Student: The target is a DUF2188 domain-containing protein from Nonomuraea.

Target sequence: MGHHHTPCTPRPARQLFEITALDAAGEQWHTIGWGVDRAEAETVAQDCVTRPVSPYRAARVRHDGRLIAEHHRRAR

Starting minibinder: PPPRLSAEEFRRFLLFKIDYYFGRRASRAAVRALREAVEEVVREGRSQGERAALAARRFARILERHGVTDPELIRRLRRAVRALA

Predicted complex (target, then binder):
């Protein structure tokens, strides 16, 4: 039924901006979420490293296999 | 097309959105119910599309039951589910 329309599906968000974060131990990057656009994803990534209580020391936004942005928790 | 997520990735995506947007703006009971619904739809759905459809229906009922009327919260949750459909 929708096979002819699969690649052209009218869904508003066909591409997500992947948000990955590095835990405080610095050992492994985890996908923690997706933004539906770049602005949302960057806001979330920045928030991950600026909140006073966060298990993450860094966060990245990736899209289409490319690193778009990277944010690090500020050292004191 | 929507990104293909494993069941675990689907679960983490929605749990993160719930915690991020609702965690300090909705009652603990509402947040708990939304999180429980994510676990249910991941368990019950056989595909990402089916899980997204289940989530859309169950989230709507939970938001109504708990009196969540903030249009920004409702919009963010709907948009998240729609992106996975």

Tutor: All structures and binding effects here are model predictions, with nothing measured.

Student: Does L5M+Y20N+R79F help or harm binding?

Tutor: It is predicted to harm it. In the starting binder, loop residue L5 rests on target W34, Y20 in helix 1 on target V44 and D47, and R79 in helix 4 on target V36. The variant has no reliable placement. Losing the tyrosine ring may matter, but no replacement is isolated.

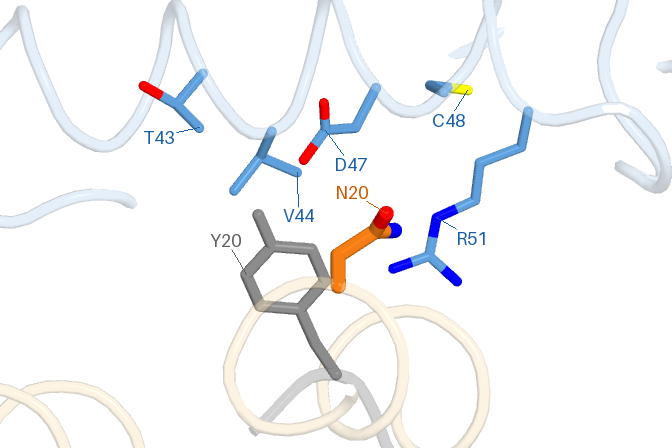
Y20N near target T43, V44, D47, C48 and R51, with the old side chain gray, the new orange and the target blue. Only one of the repeated predictions is pictured each time, with dashes for its possible hydrogen bonds; the text follows the consensus of the predictions, so the two can differ.

Student: Is binding gained or reduced with P1G?

Tutor: Gained, by prediction, so this becomes the reference, the design carried forward. Binder P1 only grazes target R14, whereas G1 makes a backbone hydrogen bond to target Q15, perhaps because glycine is more flexible. The binder shifts: its R12 gains a hydrogen bond to target T31's backbone, while its P3 leaves target W34 and its F13 leaves target G33.

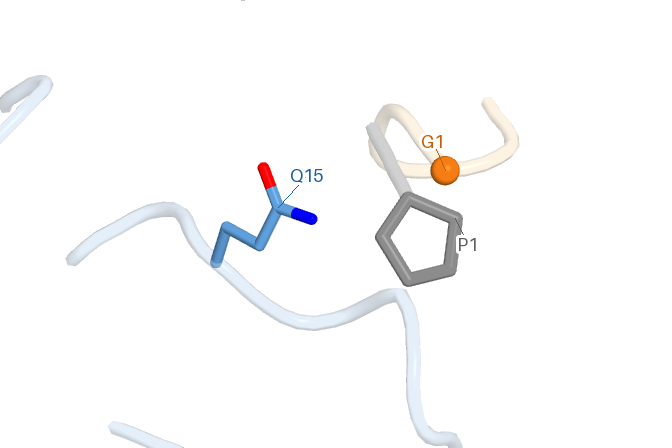
P1G beside target Q15, with the old binder laid onto the new pose.

Student: True or false: compared with the reference, F16M changes binding very little.

Tutor: False; predicted binding deteriorates sharply. Binder F16, in helix 1, lies against target I32, G33 and V44, and methionine leaves the pose uncertain. In this background, a rigid ring may help seat the helix on that nonpolar patch.

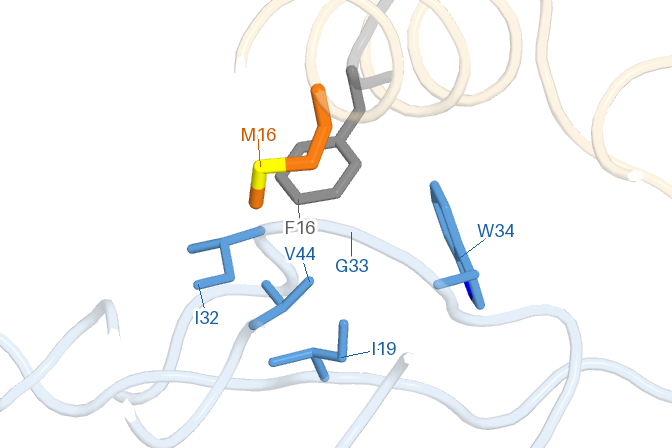
F16M with target I19, I32, G33, W34 and V44.

Student: What verdict would you give K17R?

Tutor: Very unfavourable; modelled binding goes far down. Binder K17, in helix 1, hydrogen-bonds to target W34's backbone and forms a salt bridge with target E40. Arginine yields no dependable pose here, suggesting that positive charge alone is insufficient.

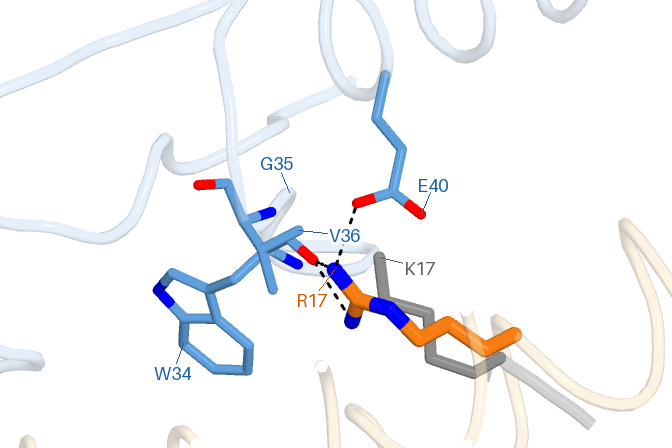
K17R with target W34, G35, V36 and E40.

Student: Is G1T+R12N+K17M expected to keep, gain or lose binding?

Tutor: It is expected to lose binding. The binder shifts, giving up its hydrogen bonds to target Q15, T31 and W34 and its K17 salt bridge. T1 merely brushes target R11, P12 and A13, as N12 does target I32 and M17 does target W34 and E40. Any of those polar losses could contribute.

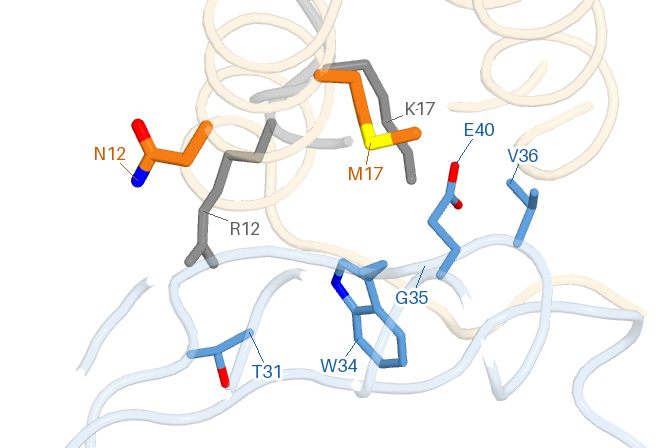
K17M and R12N with target T31, W34, G35, V36 and E40.

Student: Does G1Q+K17F+T69D help or harm?

Tutor: It harms predicted binding badly, leaving no clear pose. Binder T69, in a loop, has no steady target contact to lose, but G1 bonds to target Q15, and phenylalanine cannot reproduce K17's bonds to target W34 and E40. That makes K17F a plausible but unproven cause.

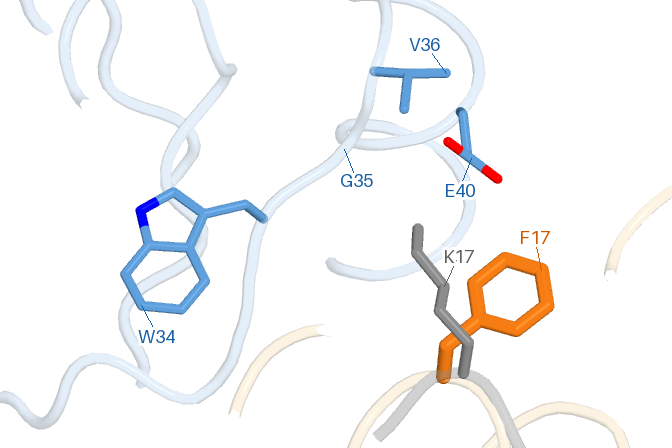
K17F with target W34, G35, V36 and E40.

Student: Is binding gained or reduced with Y20R+R79Q+A83G?

Tutor: Greatly reduced in the model, with no trustworthy placement. In the reference, binder Y20 touches target V44 and hydrogen-bonds to target D47, R79 pairs with target D37, and A83 meets target V36. The variant removes a ring, a charge and a methyl group from those sites, and glycine may also loosen helix 4.

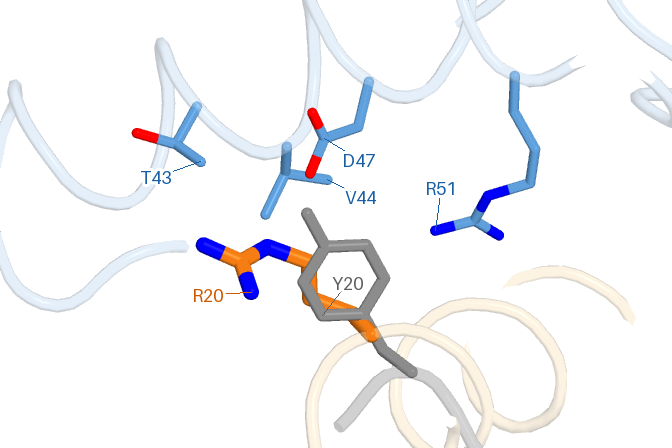
Y20R with target T43, V44, D47 and R51.

Student: True or false: F13L changes binding very little.

Tutor: False; computed binding deteriorates severely. Binder F13, in helix 1, nestles against target L16 and W34, while leucine gives no settled pose. It is still hydrophobic, but may lack the ring's reach and flat face.

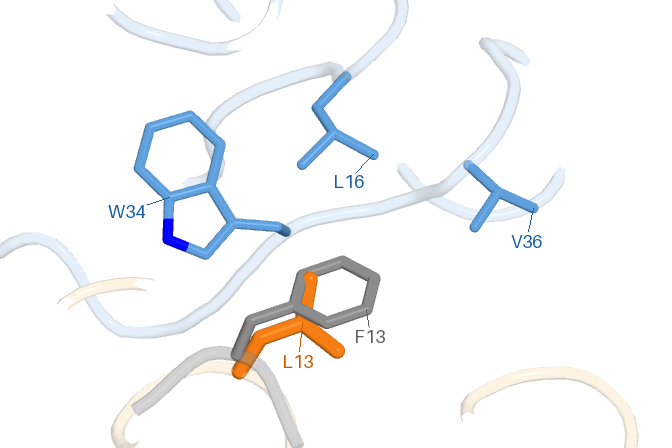
F13L with target L16, W34 and V36.

Student: What is your verdict on F16I?

Tutor: Strongly unfavourable; predicted binding goes down. The variant cannot be placed with confidence. Isoleucine branches close to the backbone, which may suit both the helix and the surface of target I32, G33 and V44 less well than phenylalanine.

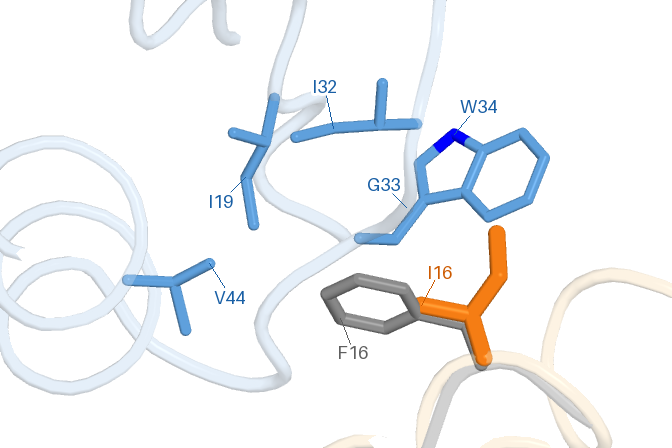
F16I laid onto the earlier pose, with target I19, I32, G33, W34 and V44.

Student: Should F13H keep, gain or lose binding?

Tutor: It is predicted to lose a great deal, and its pose is unresolved. Histidine keeps a ring but is smaller and more polar, so target L16 and W34 seem to want more than aromaticity.

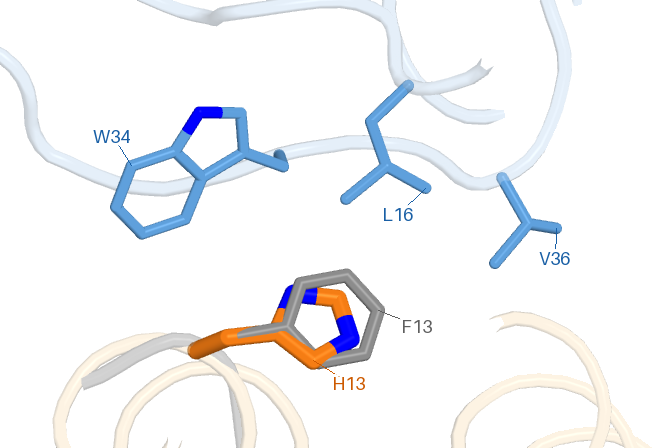
F13H laid onto the earlier pose, with target L16, W34 and V36.

Student: Tell me plainly whether R12P helps or harms.

Tutor: It harms modelled binding, and no reliable pose emerges. Proline cannot supply arginine's hydrogen bond to target T31's backbone, and it may distort helix 1.

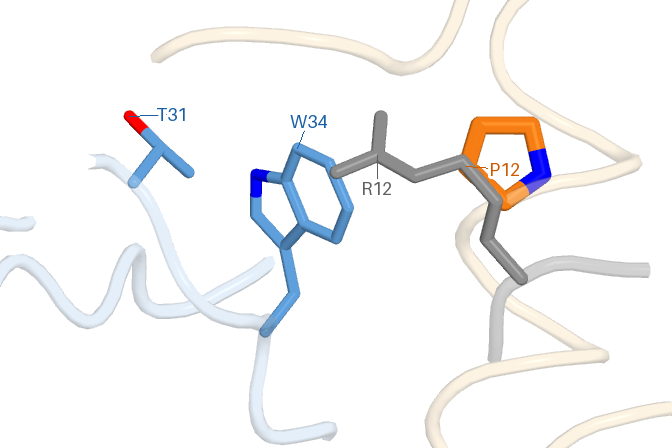
R12P with target T31 and W34.

Student: Is binding gained or reduced with P3L?

Tutor: Reduced, by prediction. Binder P3 sits against target Q15 and L16, whereas the leucine variant's position is uncertain. Proline's rigidity may hold the opening loop in a useful shape.

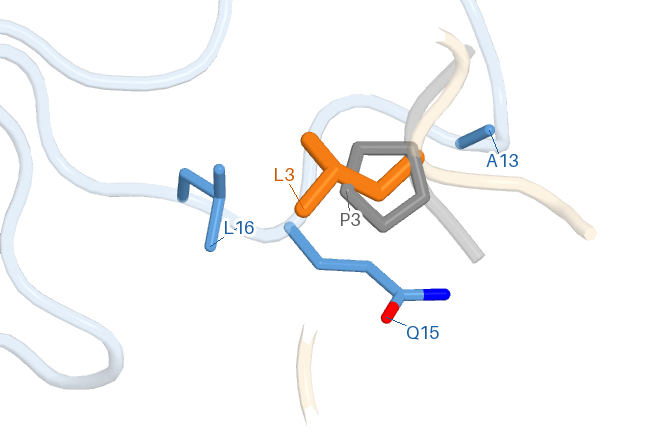
P3L laid onto the earlier pose, with target A13, Q15 and L16.

Student: True or false: P3W changes binding very little.

Tutor: False; predicted binding deteriorates steeply, with no convincing pose. Tryptophan also removes proline's constraint, and its bulk may be hard to fit beside target Q15 and L16.

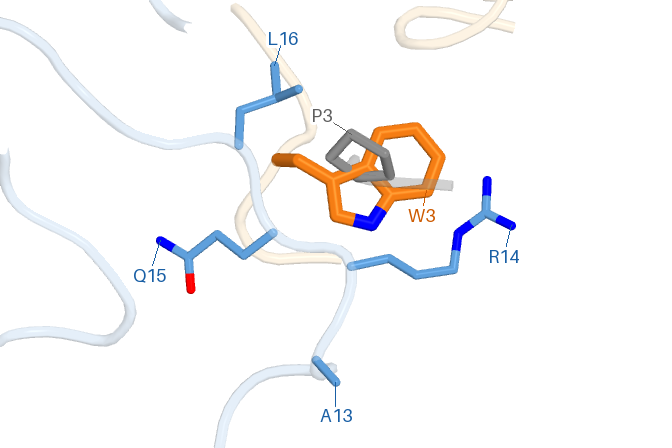
P3W with target A13, R14, Q15 and L16.

Student: What verdict would you give L14F?

Tutor: Very favourable; computed binding goes far up, and this becomes the reference. Neither residue at this helix 1 position steadily touches the target. Binder F13 gains contact with target V36, while binder R24 comes near the like-charged target R51. These contacts hardly explain so large a gain; altered packing within the binder is one possibility.

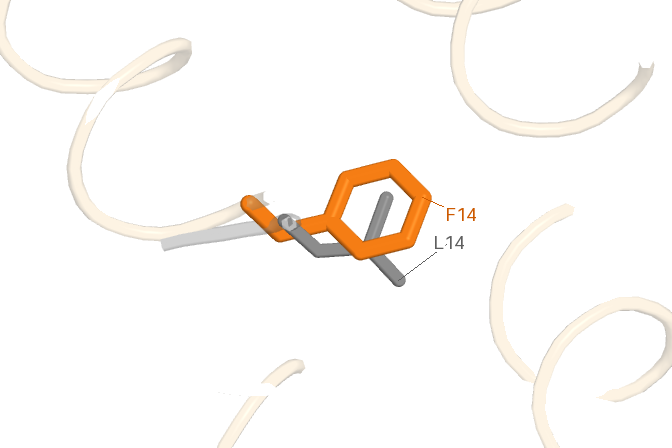
L14F, with no target residue close enough to draw.

Student: Is L5W+R12L+F13Y expected to keep, gain or lose binding?

Tutor: It is expected to lose heavily. The pose shifts, and binder position 5 moves from target A13 to target L16. L12 loses the bond to target T31, and Y13 keeps target W34 but not target L16 or V36. Binder P3 also leaves target Q15 and L16, and binder E9 leaves target W34. Added bulk or the new hydroxyl may upset the fit, but their effects cannot be separated.

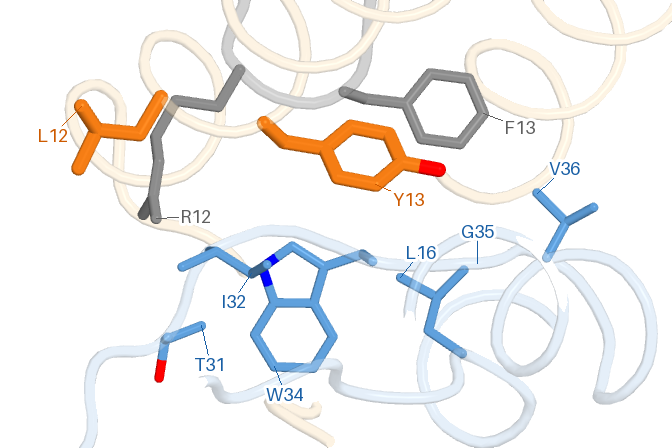
F13Y and R12L with target L16, T31, I32, W34, G35 and V36.

Student: Does K17M alone help or harm?

Tutor: It harms predicted binding greatly. Methionine only skims target E40, without the salt bridge or the hydrogen bond to target W34. Binder F13 also loses target L16 and V36, and binder A83 loses target V36. The polar anchor thus appears to support the surrounding packing.

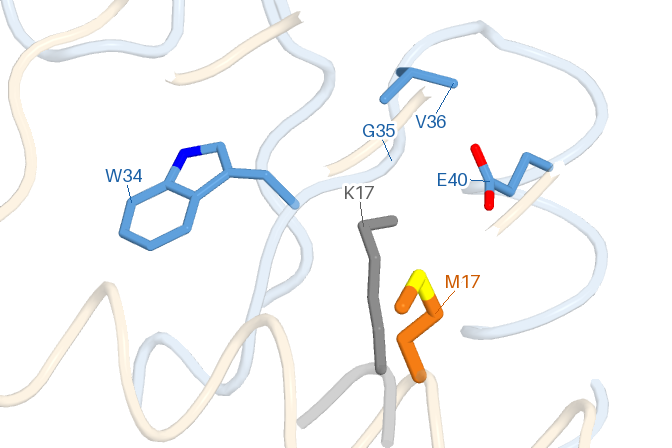
K17M with target W34, G35, V36 and E40.

Student: Is binding gained or reduced with E9Q+F16M+K17R?

Tutor: Gained in the model, making this the reference. In helix 1, Q9 still rests on target W34, and R17 keeps lysine's bonds to target W34 and E40. M16 retains target I32, G33 and V44 and adds target I19 and W34.

Binder R12 and Y20 gain packing on target I32, and Y20 on target C48 too. Hydrogen bonds from binder R12, Y20 and Y21 to target T31, D47 and E40, respectively, disappear. F16M and K17R each fare badly alone before L14F, so context seems to matter, though the help could come from F14, Q9 or each other.

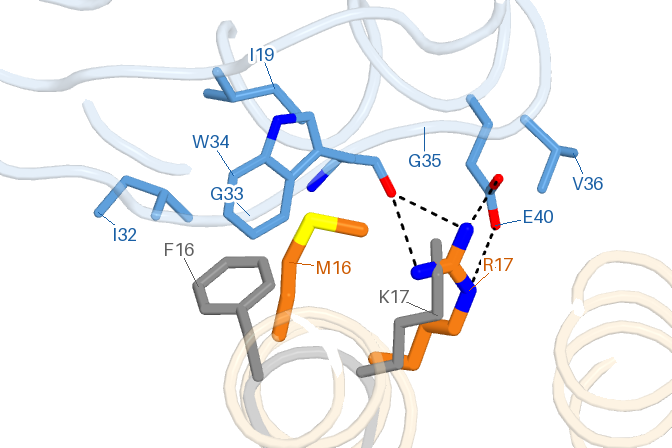
F16M and K17R with target I19, I32, G33, W34, G35, V36 and E40.

Student: Which design is best overall?

Tutor: The one carrying P1G+E9Q+L14F+F16M+K17R, which has a confidently modelled interface and is predicted to bind far better than the start.

Its sequence: GPPRLSAEQFRRFFLMRIDYYFGRRASRAAVRALREAVEEVVREGRSQGERAALAARRFARILERHGVTDPELIRRLRRAVRALA

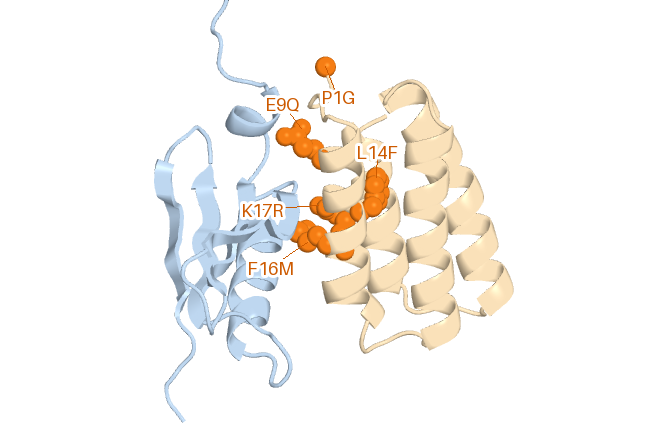
The final complex, target pale blue and binder pale orange, with side chains that differ from the start as orange spheres.

Student: What does this target want from a binder?

Tutor: The predictions favour a helix laying nonpolar side chains across the target strand around I32 and W34. Binder position 13 prefers phenylalanine against target L16, W34 and V36. Position 16 takes phenylalanine, and position 17 lysine to reach target E40 and the W34 backbone; methionine and arginine serve there in the final combination. Behind the interface, phenylalanine is favoured at binder position 14, while the opening loop does best with G1 and P3.

Binder Y20 covers target V44 and C48, binder R12 bonds to the strand's backbone, and binder R24, R76 and R79 pair with target D47, E40 and D37, although their individual contributions are less clear.

The predictions argue against uncharged side chains at binder position 17, leucine or histidine at 13, isoleucine at 16, proline at 12 and bulky residues at 3. They also caution against judging a replacement in only one background.